# Mutating a minibinder against a DUF5615 domain-containing protein

Target, a DUF5615 domain-containing protein from Bacteroidota (possibly one domain of it): MKFLIDAQLPKALAVFMREKGIDAVHTLELPNRNATKDSEIRMLSMANERIVISKDADFYDSYTAKQEPYKLVYLTIGNLSNKDLLHLFDKNLGHLMAVLERSSVVEMNQHFLITLF

Starting binder, 73 residues: SEAERQLALFEVKIVLRLLGPEASERVAEIKRRLEAVEPVDTAERKRILRENGVVVTPLSDDTFLITRLRPPQ

Computed backbone of the complex, before any changes:
């Protein structure tokens, strides 16, 4: 199970997931870094079967319209500190990965994992 | 609990997201049923949701998993 973390989220999240043995890449680690377009993120997601993690509704909208990206973790949280964001993922990562085996889009916030698709 | 308060506040929005905009009449009926139930009556609220294909499963004391039962085609 592989992840691609959108640039709006901190690189620390990708590092945290890799420290747990999970294949996670942050958008800033890609060749185009800050200039990486949403369309490129969707293409890499499909080509490499990487689950996109993002707060951007545009990825949710593109999934409903054309089933891109490959899979999506849609974060519907406010602005959290890096500490609070890592805590949220530390708390929920096991459950999140389990539901992603059977679901293509999962919404996550402080209190809910919602299997949208 | 905070998670139960959040569930009660957002149940209708979550149901609309899960069932889709084409299900607006069903969502309105679900909303009416949930409004007739006390927010603290979590068991009855969960029963109403399950009858409509929405399952709420506690994962911890502050987190719920919310899933859609697979509807028949």
């Amino acid at each position: 199970m592989k992840f691609l973390i959108d640039a709006q989220l901190p690189k620390a999240l990708a590092v945290f997931m890799r420290e747990k043995g999970i294949d996670a890449v942050h958008t800033l680690e890609l060749p185009n870094r800050n200039a990486t377009k949403d369309s490129e993120i969707r293409m890499l997601s499909m080509a490499n079967e990487r689950i996109v993690i993002s707060k951007d509704a545009d990825f949710y909208d593109s999934y409903t319209a054309k089933q891109e990206p490959y899979k999506l973790v849609y974060l519907t949280i406010g602005n959290l500190s890096n500490k609070d964001l890592l805590h949220l993922f530390d708390k929920n990562l096991g459950h999140l990965m389990a539901v992603l085996e059977r679901s293509s889009v999962v919404e996550m916030n402080q209190h809910f994992l919602i299997t949208l698709f | 609990s905070e998670a139960e308060r959040q569930l009660a506040l957002f149940e209708v929005k979550i149901v609309l997201r899960l069932l889709g905009p084409e299900a607006s009449e069903r969502v309105a009926e679900i909303k009416r049923r949930l409004e007739a139930v006390e927010p603290v009556d979590t068991a009855e609220r969960k029963r109403i949701l399950r009858e409509n294909g929405v399952v709420v499963t506690p994962l911890s004391d502050d987190t719920f998993l919310i899933t859609r039962l697979r509807p028949p085609q």

The site centres on target residues H111 to T115, whose backbone pairs with the binder's second strand through F64 and I66. The binder's first helix covers target F112 and I114 and reaches target E107, while binder L59 and L65 meet a patch formed by target H95, V99 and L113.

All structures and binding effects here are computed predictions, not experimental measurements. Each design is made from, and compared with, the best so far, called the reference. Mutations are always in the binder.

## 1. F64I

Problem: What happens when F64I puts a branched aliphatic side chain in the binder's second strand?

Solution: Predicted binding is essentially unchanged, and the starting design remains the reference. Like phenylalanine, isoleucine rests against target F112 and keeps the backbone hydrogen bonds to target H111 and L113. The aromatic ring appears dispensable for this strand pairing.

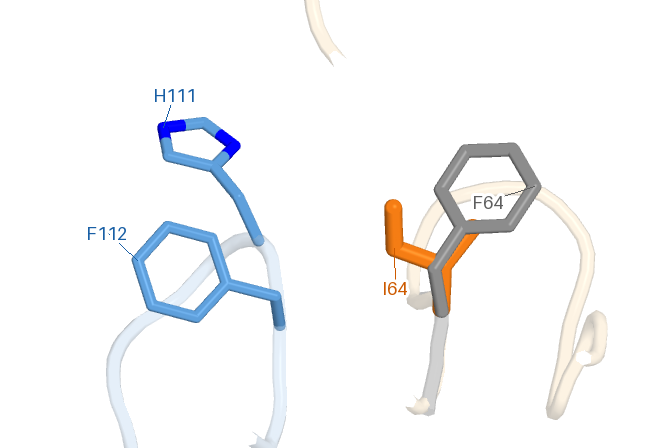
F64I beside target H111 and F112, with the old side chain gray, the new one orange and target residues blue. Here and below, any dashes link polar atoms that lie close in one sampled model; the text goes by what most predictions agree on, which may be fewer bonds.

## 2. I14V

Problem: How does I14V, which removes one carbon from a first-helix side chain, fare?

Solution: It scores about level with the reference and is not kept. Isoleucine touches target F112 and I114, whereas valine only grazes I114. The calculation seems to tolerate a slightly smaller hydrophobic residue here.

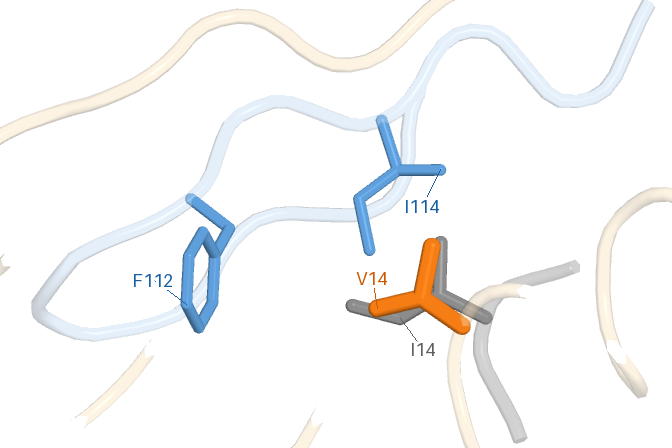
I14V with target F112 and I114.

## 3. F10Q

Problem: What follows when F10Q exchanges a ring for a polar amide in the first helix?

Solution: The design outperforms the reference in silico and replaces it. Phenylalanine has no stable contact with the target, but glutamine lies against target F112, and binder P72 now meets target F117. A slimmer, polar side chain may fit better beside the hydrophobic patch.

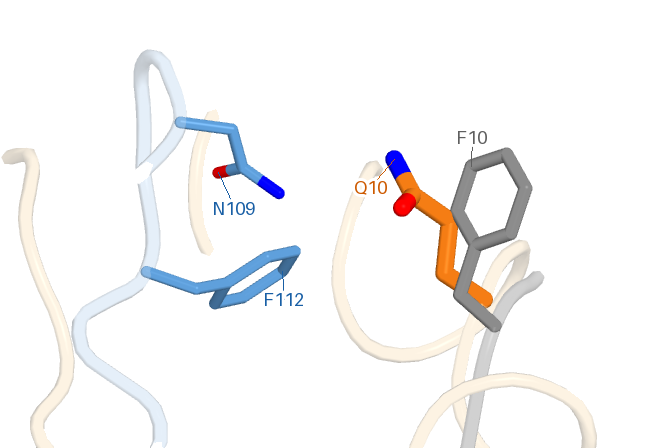
F10Q with target N109 and F112.

## 4. L59P

Problem: How does the binder's first strand respond to L59P?

Solution: Predicted binding is greatly reduced, so leucine stays. Binder L59 sits against target H95 and L113; with proline, the binder cannot be placed reliably. Proline restricts the backbone and lacks an amide hydrogen, so it may distort the strand as well as remove leucine's packing.

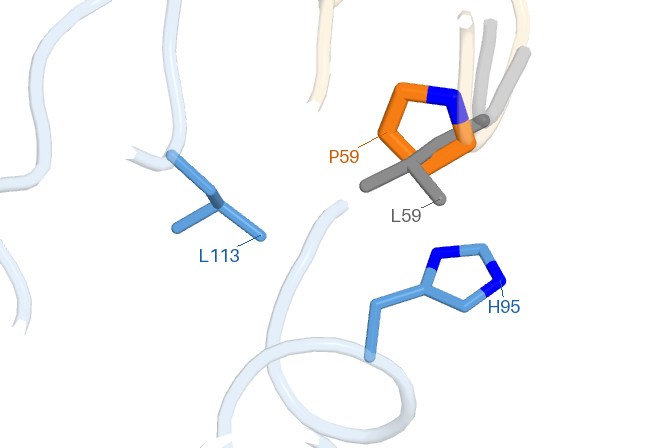
L59P with target H95 and L113.

## 5. L59M+D62S+I66T

Problem: What does L59M+D62S+I66T do across the two strands and their connecting loop?

Solution: The calculation strongly disfavors it, and none of the mutations is kept. In the reference, binder L59 touches target H95 and L113, binder D62 forms a salt bridge with target K91, and binder I66 contacts target F112 and I114. The mutant has no dependable binding arrangement. Losing a charge or making a hydrophobic position more polar could each matter, but the effects cannot be separated.

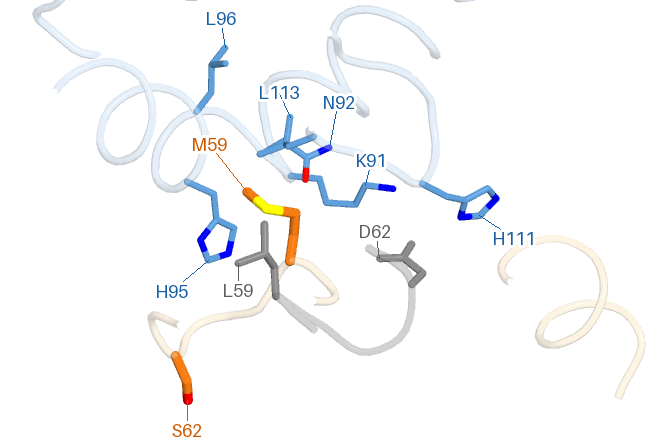
L59M+D62S laid onto the earlier design's pose, with target residues including K91, H95, H111 and L113.

## 6. R17H

Problem: What is the effect of R17H, a shorter and mostly neutral residue in the first helix?

Solution: Predicted binding is improved, and the reference now carries F10Q+R17H. Arginine's salt bridge to target E107 disappears, and histidine makes no lasting contact. Elsewhere, binder L7 replaces E2, A3 and Q6 against target H111, binder E11 reaches target F112, and binder L59 gains a backbone hydrogen bond to target H95. The benefit may come from this rearrangement.

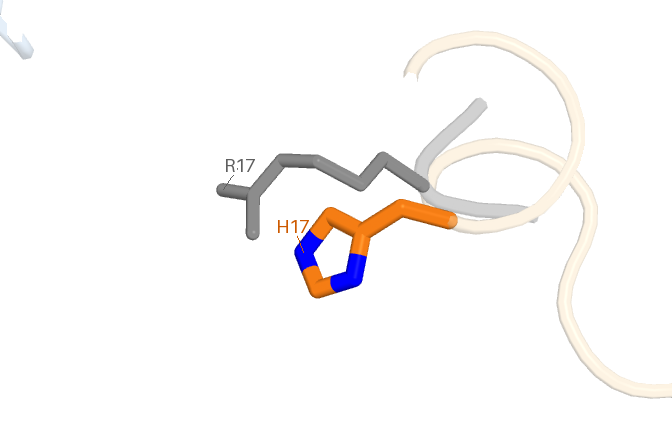
R17H, with the old binder laid onto the new pose.

## 7. K46Y

Problem: Does K46Y, in the third helix, change the prediction?

Solution: The design scores far below the reference and is dropped. Neither residue holds a contact with the target, yet the three contacts gained with R17H are lost. An indirect effect on the binder's fold or placement is possible, though local contacts offer no explanation.

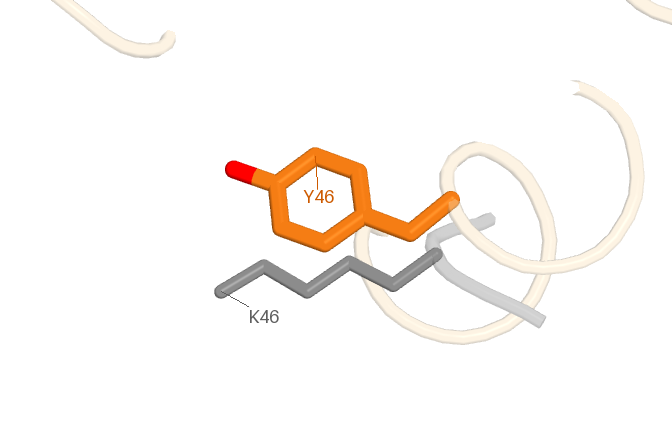
K46Y in the binder.

## 8. K13L

Problem: How does K13L, trading a charge for a hydrophobic side chain in the first helix, compare?

Solution: It underperforms by a wide margin in silico, and lysine stays. Neither side chain engages the target steadily. Binder L7 and E11 lose their contacts with target H111 and F112, although binder H17 gains a hydrogen bond to target E107. These mixed shifts do not clearly account for so large a drop.

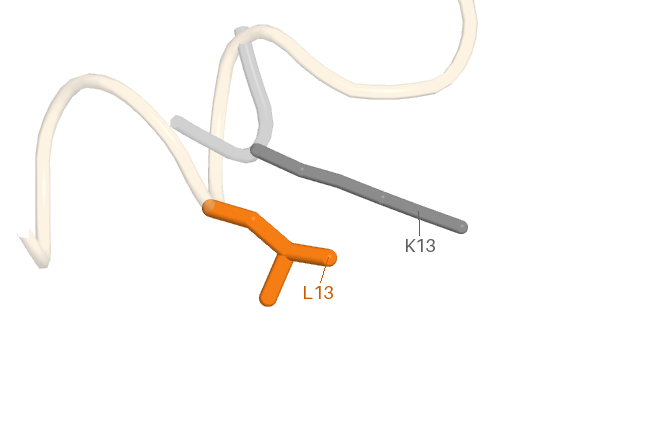
K13L in the binder.

## 9. L49Y

Problem: What does the calculation make of L49Y in the third helix?

Solution: Predicted binding is about the same, so the reference stands. Position 49 has no persistent target contact with either residue. Binder T63 and R68 gain hydrogen bonds to target K91 and the backbone of target L116, while binder L59 loses its bond to target H95, with no evident net benefit.

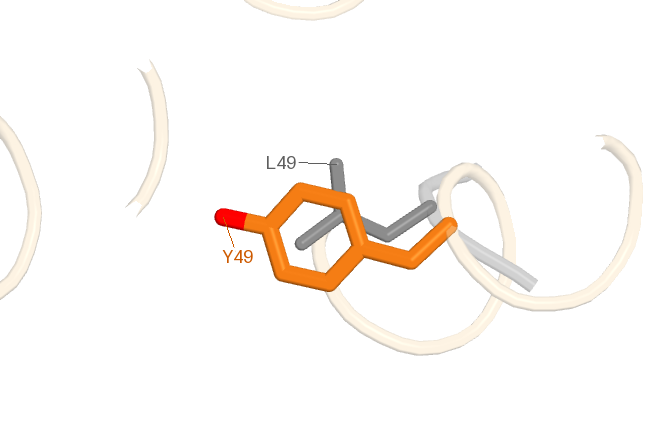
L49Y in the binder.

## 10. I14H

Problem: What happens when I14H places a polar ring in the first helix?

Solution: The design is heavily disfavored by the calculation and is set aside. Histidine still touches target F112 and I114 and adds a hydrogen bond to target N109. Since valine is tolerated here, the likely difficulty is polarity or shape: the new bond may not repay the cost of taking histidine out of water and pressing it against a hydrophobic surface.

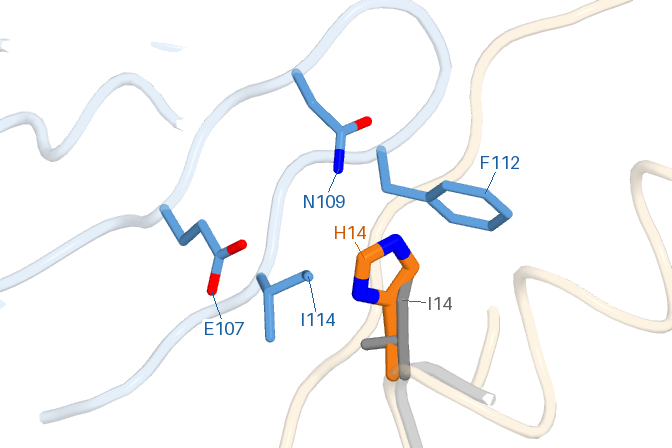
I14H with target E107, N109, F112 and I114.

## 11. Q10M

Problem: How does Q10M, a nonpolar replacement of similar length in the first helix, perform?

Solution: Predicted binding falls sharply, and glutamine is retained. Both residues contact target F112, but with methionine binder L7 moves from target H111 to F112, and binder E11 loses its contact there. Glutamine scores above both phenylalanine and methionine, which suggests that its polarity matters.

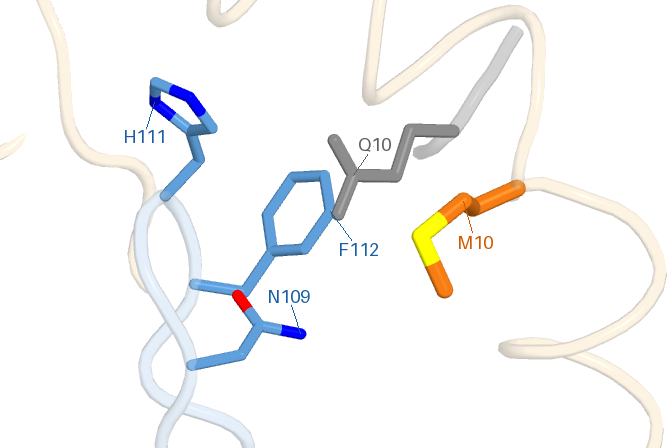
Q10M with target N109, H111 and F112.

## 12. Q6R+H17R+D61P

Problem: What results from Q6R+H17R+D61P, in the first helix and the loop between the strands?

Solution: The combination scores below the reference and is not carried forward. Binder R17 restores the salt bridge to target E107, while positions 6 and 61 lack stable target contacts before and after. Binder L59 loses its hydrogen bond to target H95. No single mutation can be blamed.

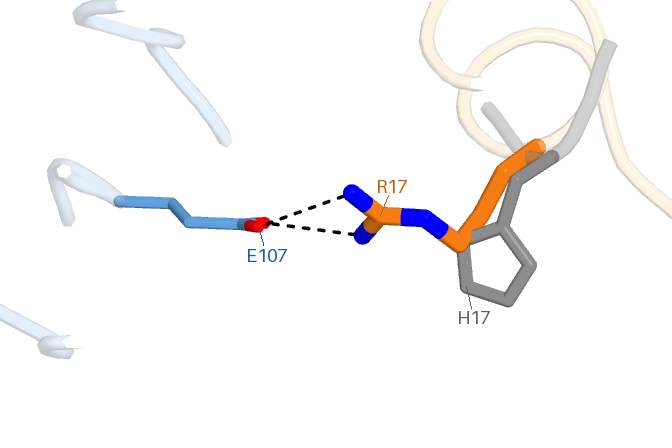
H17R with target E107.

## 13. I66D

Problem: How does the second strand respond to the negative charge of I66D?

Solution: The design underperforms severely in silico, so isoleucine stays. Binder I66 nestles against target F112 and I114 while its backbone pairs with target L113 and T115. With aspartate, no trustworthy complex emerges. A charged residue that forms strands poorly probably upsets both packing and pairing.

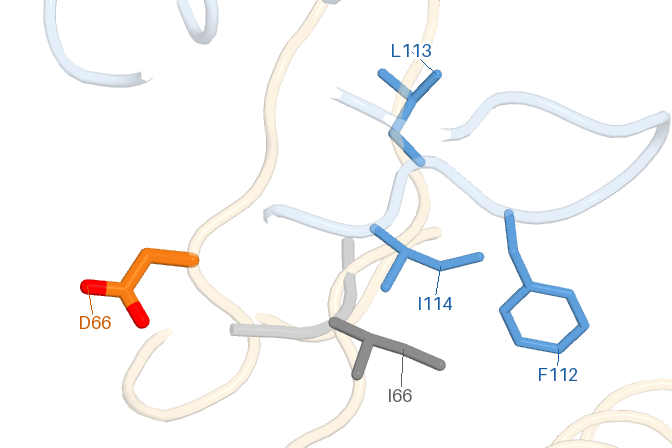
I66D laid onto the earlier design's pose, with target F112, L113 and I114.

## 14. H17R+A28R+S60G

Problem: What results from H17R+A28R+S60G, in the first two helices and the first strand?

Solution: The calculation favors this design, which becomes the reference. Binder R17 regains the salt bridge to target E107; positions 28 and 60 make no steady contact in either form. Binder D61 now touches target K91 as binder D62 loses its salt bridge there, and binder R68 bonds to the backbone of target L116. Glycine may let the loop settle differently, but the gain belongs to the three mutations together.

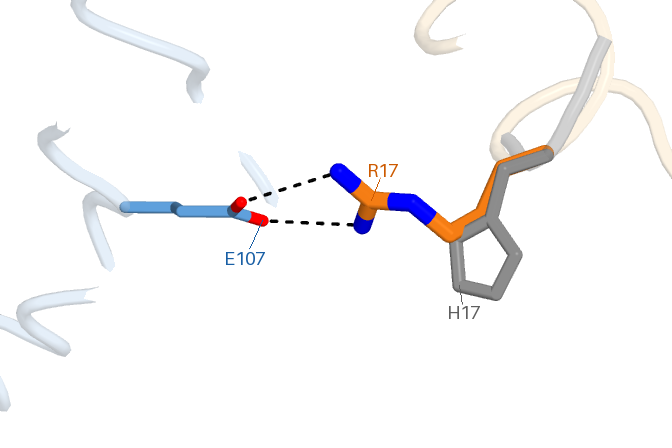
H17R beside target E107.

## 15. R17L

Problem: How does a hydrophobic residue fare when R17L introduces it in the first helix?

Solution: Predicted binding is reduced, and arginine is kept. Leucine trades the salt bridge with target E107 for contact with target L116, while binder L7 and E11 lose touch with target H111 and F112. Histidine does well without that bridge, so the loss may reflect a preference for polar residues or a shifted helix.

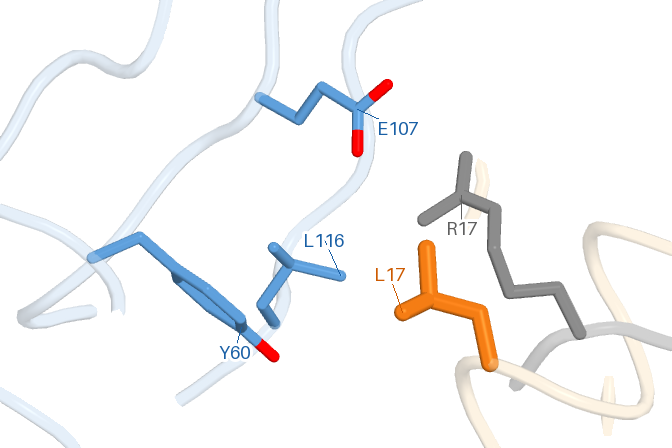
R17L with target Y60, E107 and L116.

## 16. F64A

Problem: What happens when F64A trims a second-strand side chain to a methyl group?

Solution: The design scores roughly even with the reference, which stays in place. Alanine preserves the backbone hydrogen bonds to target H111 and L113 and still touches target F112. Together with F64I, this suggests that the position contributes mainly through its backbone.

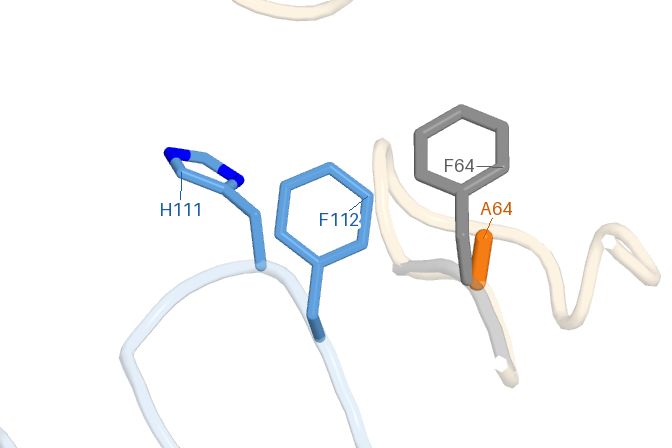
F64A with target H111 and F112.

## The final design and what the target wants

The overall best is design 14, which scores far above the start and has a confidently predicted interface. With position 17 back at arginine, its net mutations are F10Q+A28R+S60G.

Final binder: SEAERQLALQEVKIVLRLLGPEASERVREIKRRLEAVEPVDTAERKRILRENGVVVTPLGDDTFLITRLRPPQ

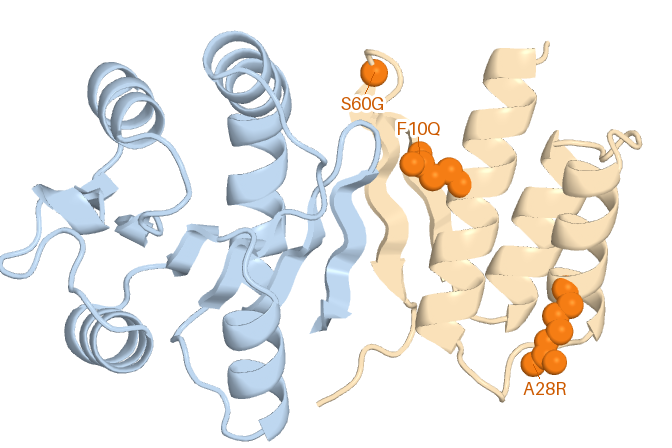
The final complex, with the target pale blue, the binder pale orange and side chains that differ from the start as orange spheres.

The predictions favor a binder strand that pairs with target H111, L113 and T115. Binder position 64 accepts phenylalanine, isoleucine or alanine, whereas position 66 does best with hydrophobic isoleucine against target F112 and I114. Binder L59 and L65 cover the neighbouring patch around target H95, V99 and L113.

In the binder's first helix, the predictions favor an aliphatic residue at 14, glutamine at 10, and histidine or arginine at 17, where the salt bridge to target E107 appears optional. A28R and S60G are supported only in combination with H17R.

The calculations argue against proline at binder position 59, aspartate at 66, histidine at 14, and the hydrophobic replacements tried at 10 and 17. They also favor keeping binder K13 and K46 over leucine and tyrosine respectively, even though neither lysine makes a stable contact with the target.